# Editing a minibinder against an Lrp/AsnC family transcriptional regulator

The binder covered a largely hydrophobic face of the target's β-sheet, along with the charged residues and loops at its rim. The target was an Lrp/AsnC family transcriptional regulator from the TACK group, possibly a single domain of the full protein.

Target sequence: MTLALACLLAVVEHRRSMDVMKALRSMPEVKDVFMVFGQYDIVVFLEADDYAELTAVSAEINGICGIRKTETLVAG

Starting binder, 70 residues: MKEAELAILRQLFEYFRRFLRAISKGDYEEAIEFYSQFSEVAKAIASFPAAKKLARAFEDIFESMMEEQQ

Predicted starting complex, target first:
């Protein structure tokens, strides 16, 4: 059974970036997280049992204090 | 058709992930190799909206991170 995968791109308040990273690393659906340069500040790799869970996790991430916006790219 | 395209898109995600991990370790030669591999595979499915968005995001990050090294 193939897990649902997504790549989430986030813009964050720079003064809160480490708190956002810590919150992301505590989530079981987050397989990896990286700070980057460019239009986005953080790239998150998500894995869940199905796409409904990916949607719920994306919404949860978008509500983290310090995140200004997200864009989720789903493989599937 | 969708299964083959899904497999390719998952491969693109993996190349992007490996690129970012190589950058985090300071291995810029390895990072460039993964970007090159991503670019070659991405050409094969350039018409998919998700692949287009991923390629644009990856290119922006690649250029920004590589320019920081100059």
């Amino acid at each position: 059974m193939t897990l649902a995968l997504a790549c989430l791109l986030a813009v964050v308040e720079h003064r809160r970036s480490m708190d956002v990273m810590k919150a992301l690393r505590s989530m079981p659906e987050v397989k990896d997280v990286f700070m980057v340069f460019g239009q986005y500040d953080i790239v998150v790799f998500l894995e869940a049992d199905d796409y409904a869970e990916l949607t719920a996790v994306s919404a949860e991430i978008n509500g983290i204090c310090g995140i200004r916006k997200t864009e989720t790219l789903v493989a599937g | 058709m969708k299964e083959a395209e899904l497999a390719i898109l998952r491969q693109l995600f993996e190349y992007f992930r490996r690129f970012l991990r190589a950058i985090s370790k300071g291995d810029y030669e390895e990072a460039i190799e993964f970007y090159s591999q991503f670019s070659e595979v991405a050409k094969a499915i350039a018409s998919f909206p998700a692949a287009k968005k991923l390629a644009r995001a990856f290119e922006d990050i690649f250029e920004s991170m590589m320019e920081e090294q100059q």

All structures and binding changes described here came from computational prediction, and none was measured.

In the starting model, binder helix 1 laid F13, F16 and L20 across the sheet, while its R17 and R21 formed salt bridges with target D32. Helix 3 ran from target E71 and L73 to the target loop spanning V36 to Y40. A script chose the edits, making each candidate from the current lead, the best design up to that point.

## Candidate 1: F16I + R17Q

With F16I + R17Q, predicted binding weakened relative to the starting design, which remained the current lead. On helix 1, F16 had touched target C7, V43 and F45, but isoleucine reached only F45, and binder F58 picked up contacts with target C7, L9 and V43. Q17 lay against target K31 and F45 without the salt bridge to D32. Either the lost ring or the lost charge could have been responsible.

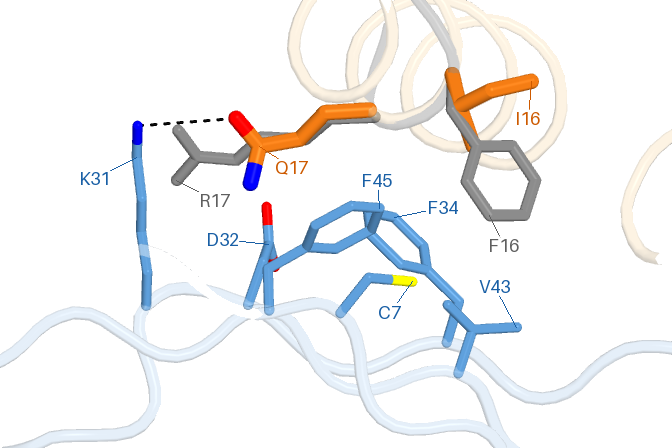
F16I + R17Q near target C7, D32, V43 and F45, with old side chains in gray, new ones in orange and target residues in blue. The close-ups each come from a single predicted structure, whose polar contacts are dashed; the discussion ignores those that don't recur across predictions.

## Candidate 2: R17E + D60G

R17E + D60G seemed to hurt modelled binding and was dropped. Glutamate at binder position 17 replaced the salt bridge to target D32 with a nearby like charge. On helix 3, glycine lost the hydrogen bond from D60 to the backbone of target Q39. Charge repulsion was a plausible cause, although glycine also tends to destabilize helices.

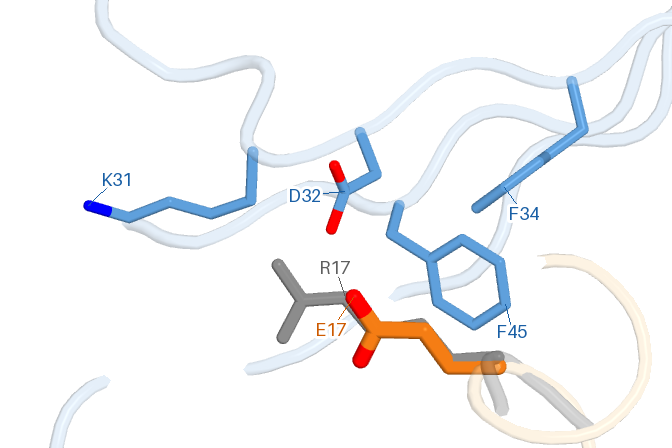
R17E beside target K31, D32, F34 and F45.

## Candidate 3: L9M + S64D

For L9M + S64D, predicted binding to the target held about steady, and the current lead stayed. M9 touched target A75 as leucine had. D64 added a hydrogen bond to the backbone of target G38, but binder M65 and E68 lost contact with target F37, so gains and losses along this loop may have cancelled.

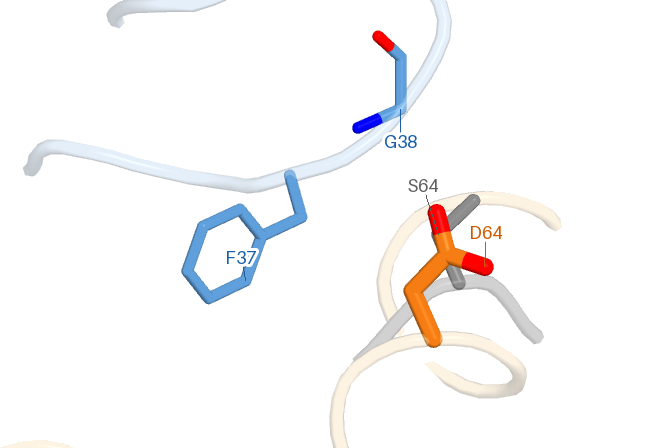
S64D beside target F37 and G38.

## Candidate 4: R17K + I61Q

The prediction for R17K + I61Q was weaker binding than the current lead, so neither edit was kept. Lysine preserved the salt bridge to target D32. Q61 still touched target V36 and gained a hydrogen bond to the F37 backbone, but binder M65 came away from both residues and binder E68 from F37. The looser loop packing may have outweighed the new bond, or lysine may have been an imperfect substitute for arginine.

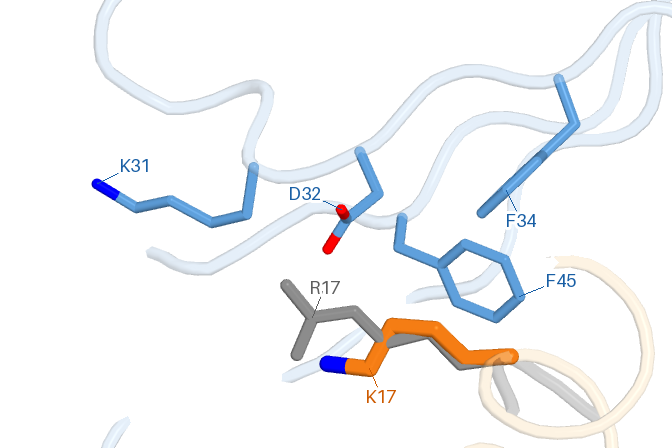
R17K with target K31, D32, F34 and F45.

## Candidate 5: L6K + K53R

L6K + K53R seemed not to matter for computed binding and was not adopted. Binder position 6 shifted its contact from target A75 to G76. R53 kept the salt bridge to target E71 and added a hydrogen bond to Y40, while binder M65 lost touch with target F37. The extra polar contact at the rim brought no evident net benefit.

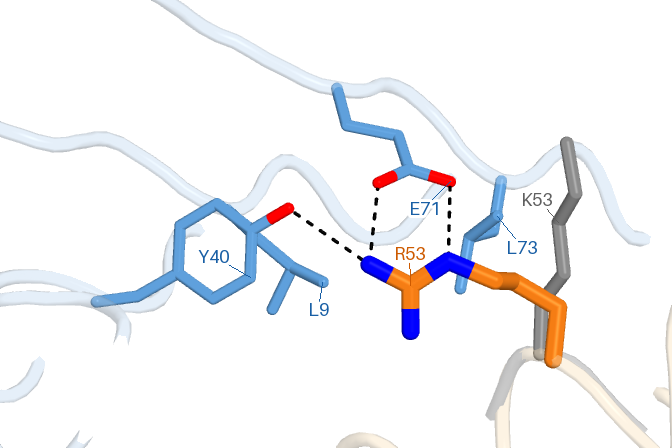
K53R among target L9, Y40, E71 and L73.

## Candidate 6: F16L + R21N

For F16L + R21N, expected binding was about level, leaving the current lead in place. L16 retained target F45 but not C7 or V43, and N21 retained target F34 but not the salt bridge to D32. Binder F13 and L20 gained contacts with target V74 and V36, respectively. Neither the ring at binder position 16 nor the charge at 21 therefore appeared essential.

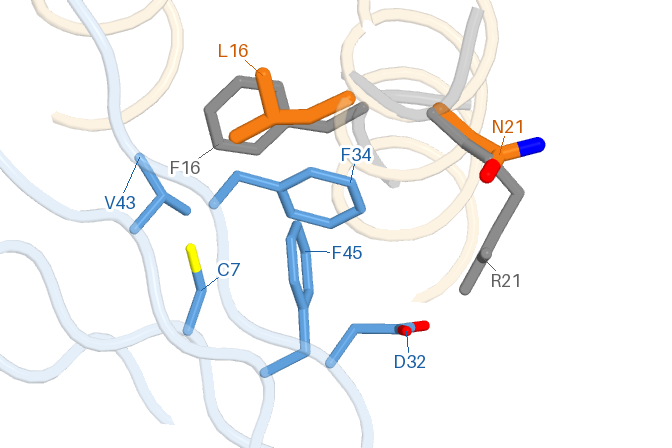
F16L + R21N with target C7, D32, F34, V43 and F45.

## Candidate 7: S36R + A55S

With S36R + A55S, predicted binding improved, and this candidate became the current lead. Neither binder position, 36 on helix 2 or 55 on helix 3, made a consistent target contact before or after. Binder F13 gained a contact with target V74, but that had also appeared in candidates that did not improve. The contacts did not explain the result. Both edits were carried forward.

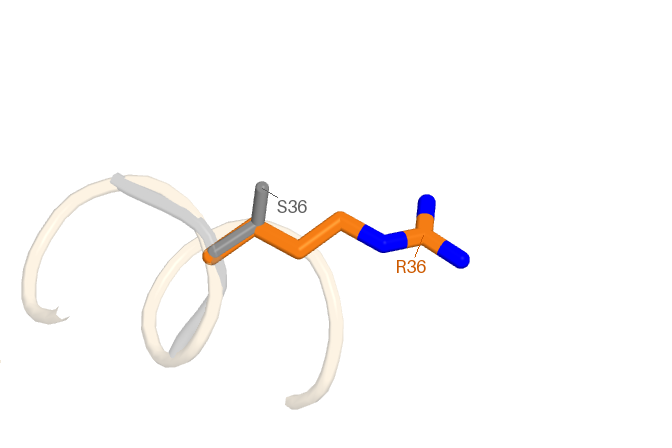
S36R on the binder, with no target residue close enough to be drawn.

## Candidate 8: L20D + L54S

L20D + L54S seemed to hurt predicted binding badly and was discarded. In the current lead, L20 sat against target F34, V36, V43 and F45, and L54 against target L73. The variant could not be placed reliably on the target, so its contacts were unknown. Putting a charge and a small polar group against hydrophobic surface probably removed packing and made burial costly.

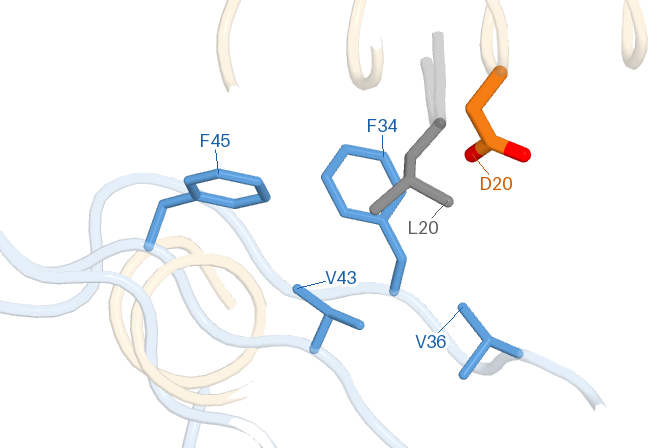
L20D laid onto the earlier design's pose, near target F34, V36, V43 and F45.

## Candidate 9: R21W + D60N

For R21W + D60N, modelled binding was about the same, and the current lead was retained. W21 rested on target F34 but gave up the salt bridge to D32, again suggesting that this bridge was dispensable. N60 kept the hydrogen bond to the backbone of target Q39, an interaction that needs no charge.

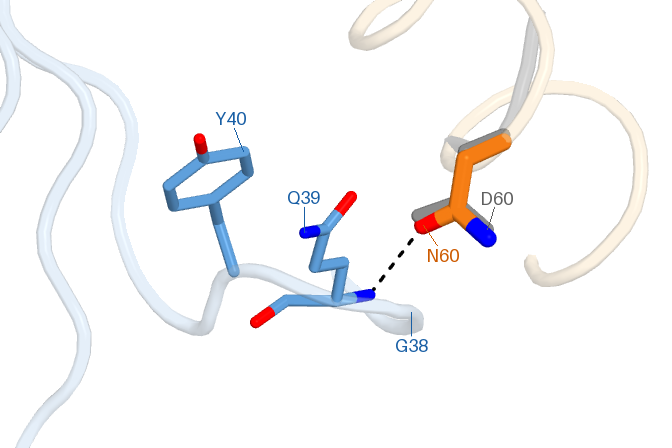
D60N beside target G38, Q39 and Y40.

## Candidate 10: R17M + E68D

R17M + E68D weakened computed binding relative to the current lead and was set aside. M17 lay against target K31, D32, F34 and F45 but could form no salt bridge. On helix 3, the shorter D68 only grazed target F37. Packing alone may not have replaced arginine's charge, though the two losses could not be separated.

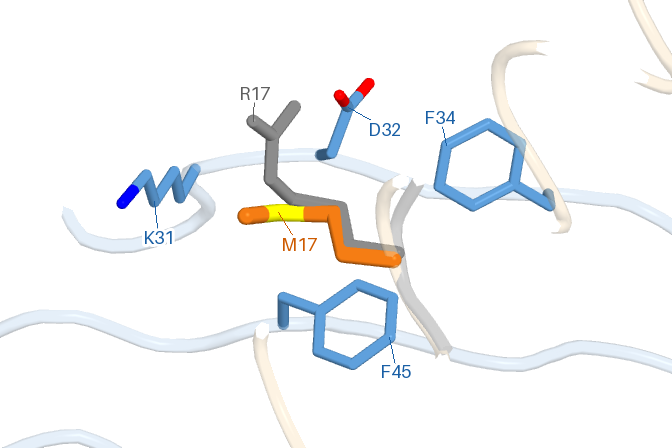
R17M near target K31, D32, F34 and F45.

## Candidate 11: F13A + I61R

F13A + I61R appeared to damage predicted binding severely and was not kept. Binder F13 had nestled among target L5, A6, C7, L73, V74 and A75, and binder I61 had touched target V36. No dependable pose emerged for the variant. Alanine probably left the ring's site unfilled, while arginine brought a long, charged side chain to a hydrophobic contact.

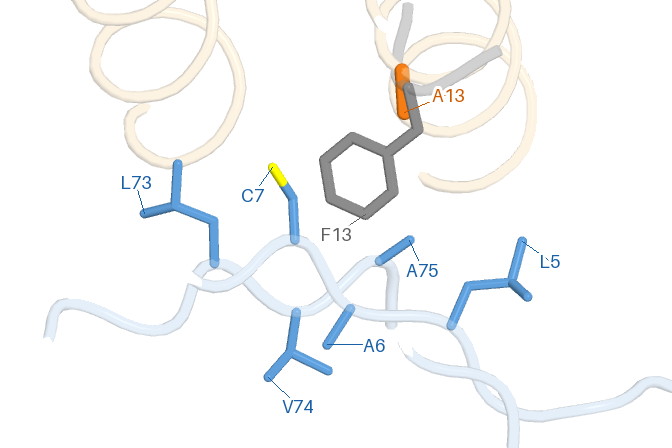
F13A laid onto the earlier design's pose, among target L5, A6, C7, L73, V74 and A75.

## Candidate 12: F16Y + M65Q

For F16Y + M65Q, predicted binding was far lower, and the current lead stood. Y16 lost target C7 and only brushed V43 and F45, while binder F13 lost target V74. Q65 kept methionine's contacts with target V36 and F37. This pointed tentatively to the tyrosine, whose hydroxyl may have fitted poorly against a nonpolar part of the sheet.

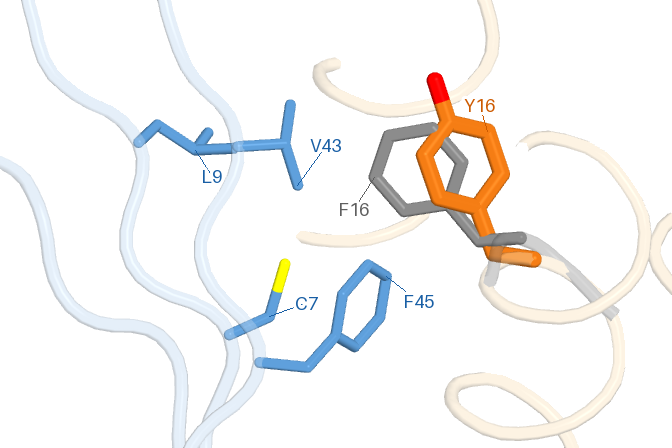
F16Y with target C7, L9, V43 and F45.

## Candidate 13: R17E + I61V

The prediction for R17E + I61V was weaker binding than the current lead, and the pair was dropped. E17 formed a salt bridge with target K31 but also sat close to the negative D32. V61 kept the contact with target V36. The new ion pair apparently did not make up for reversing the charge next to D32, although the smaller valine may have contributed.

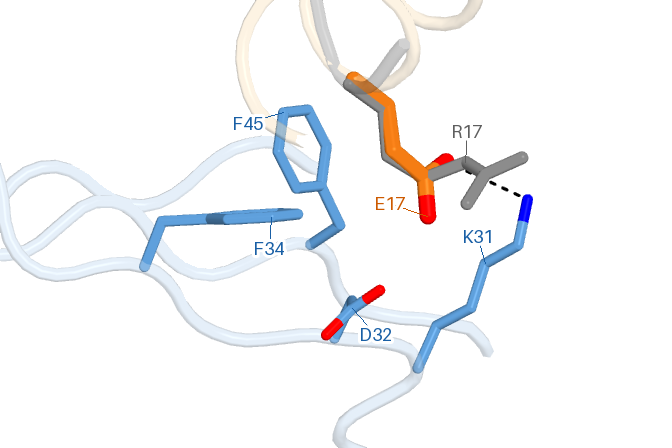
R17E near target K31, D32, F34 and F45.

## Candidate 14: F13M + L20E

F13M + L20E seemed to hurt modelled binding greatly and was rejected. M13 touched target A6, C7 and F45, losing L5 and the stretch from L73 to A75. E20 kept only target F34. The binder shifted, and its R10 lost a hydrogen bond to the backbone of target L3. Altering both hydrophobic anchors probably unseated helix 1.

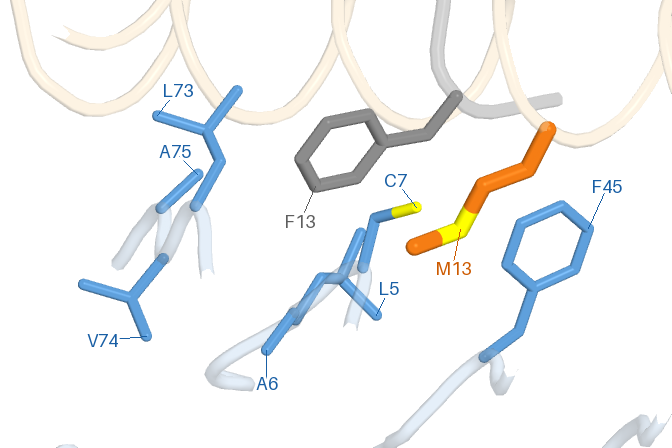
F13M among target L5, A6, C7, F45, L73, V74 and A75.

## Candidate 15: F13Y + K53W

For F13Y + K53W, expected binding was much lower, so the current lead was kept. Y13 held most of phenylalanine's contacts, losing target V74 but forming a hydrogen bond to the L73 backbone. W53 still touched target E71 and L73, reached L9 and hydrogen-bonded to E71. These contacts did not explain so large a drop, though burying a hydroxyl or accommodating tryptophan may have been costly.

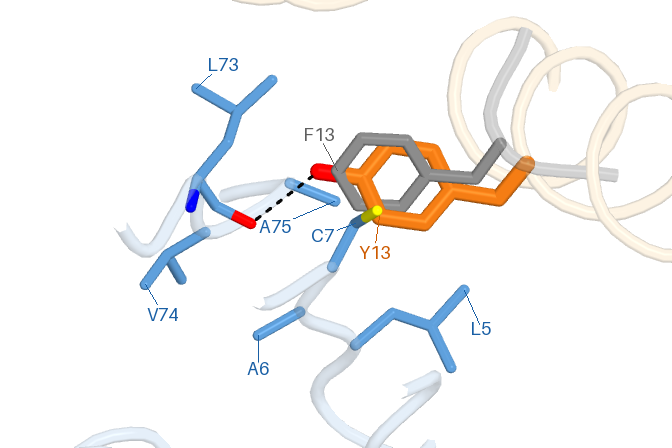
F13Y with target L5, A6, C7, L73, V74 and A75.

## Candidate 16: F13E + F16I

With F13E + F16I, predicted binding weakened sharply relative to the current lead, and neither edit was retained. Both new side chains touched only target F45. Binder L54 and F58 gained contacts with target C7, and F58 also with target L9. That probably could not compensate for removing both rings and introducing a charge over the hydrophobic sheet.

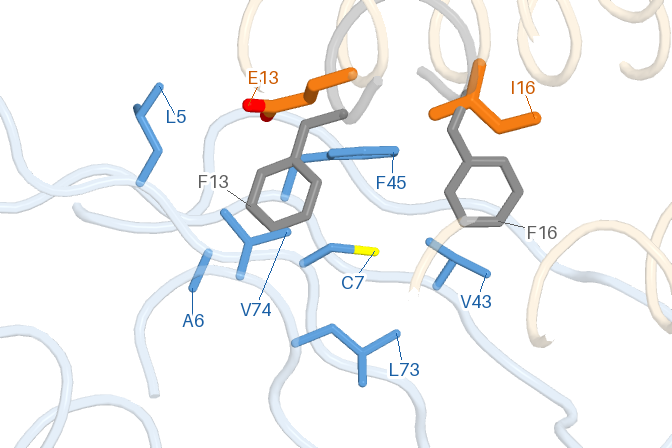
F13E + F16I near target L5, C7, V43, F45 and L73.

## Candidate 17: L6K + M65E

L6K + M65E seemed to help predicted binding, and the candidate became the current lead. K6 again traded target A75 for G76. E65 gave up methionine's contact with target V36, but stayed against F37 and formed a hydrogen bond to its backbone. Since L6K had made little difference alongside K53R, M65E was the likelier contributor, although no candidate tested it alone.

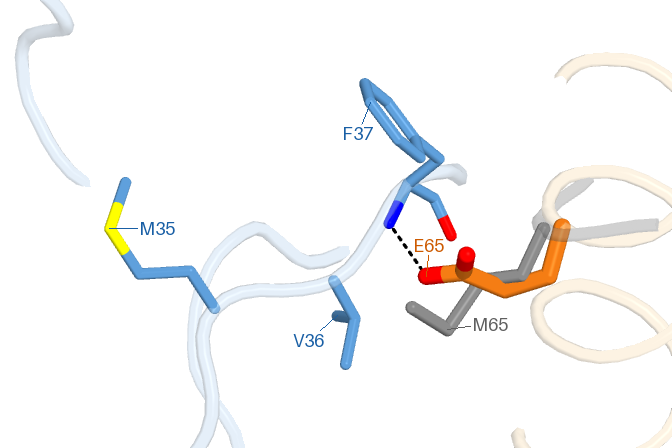
M65E beside target M35, V36 and F37.

## Final design: L6K + S36R + A55S + M65E

Candidate 17 was the best design overall, with a confidently modelled interface and far better predicted binding than the start.

Final sequence: MKEAEKAILRQLFEYFRRFLRAISKGDYEEAIEFYRQFSEVAKAIASFPAAKKLSRAFEDIFESEMEEQQ

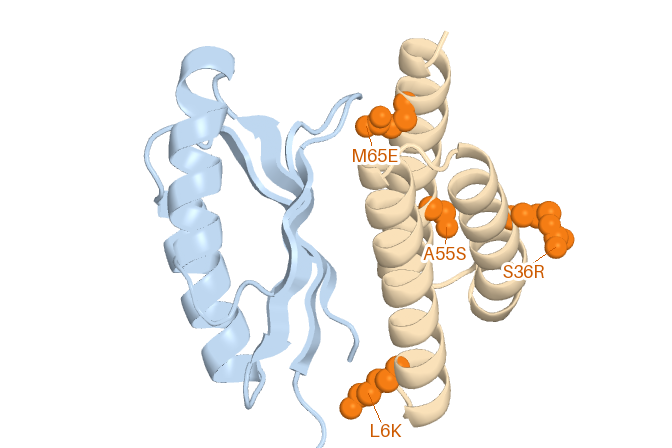
The whole final complex, with the target in pale blue, the binder in pale orange and the side chains changed by L6K + S36R + A55S + M65E as orange spheres.

## What the predictions favored against this target

Because edits came in pairs, preferences at single positions were inferred. The predictions favored a hydrophobic stripe on binder helix 1: phenylalanine at 13 between target L5 and L73, leucine at 20 against target F34, V43 and F45, and phenylalanine at 16, where leucine was also tolerated. Every candidate that altered F13 or L20 fared far worse. Beside this stripe, arginine was preferred at binder position 17, facing target D32, whereas position 21 accepted asparagine or tryptophan.

On binder helix 3, the favored design kept L54 and I61 against target L73 and V36, and used polar side chains at 60 and 65 to hydrogen-bond with the target loop's backbone. Binder R36 and S55 were favored together despite making no consistent target contact.

The predictions argued against acidic residues at binder positions 13, 17 and 20, against tyrosine at 13 or 16, and against giving up hydrophobic packing at the center of the sheet.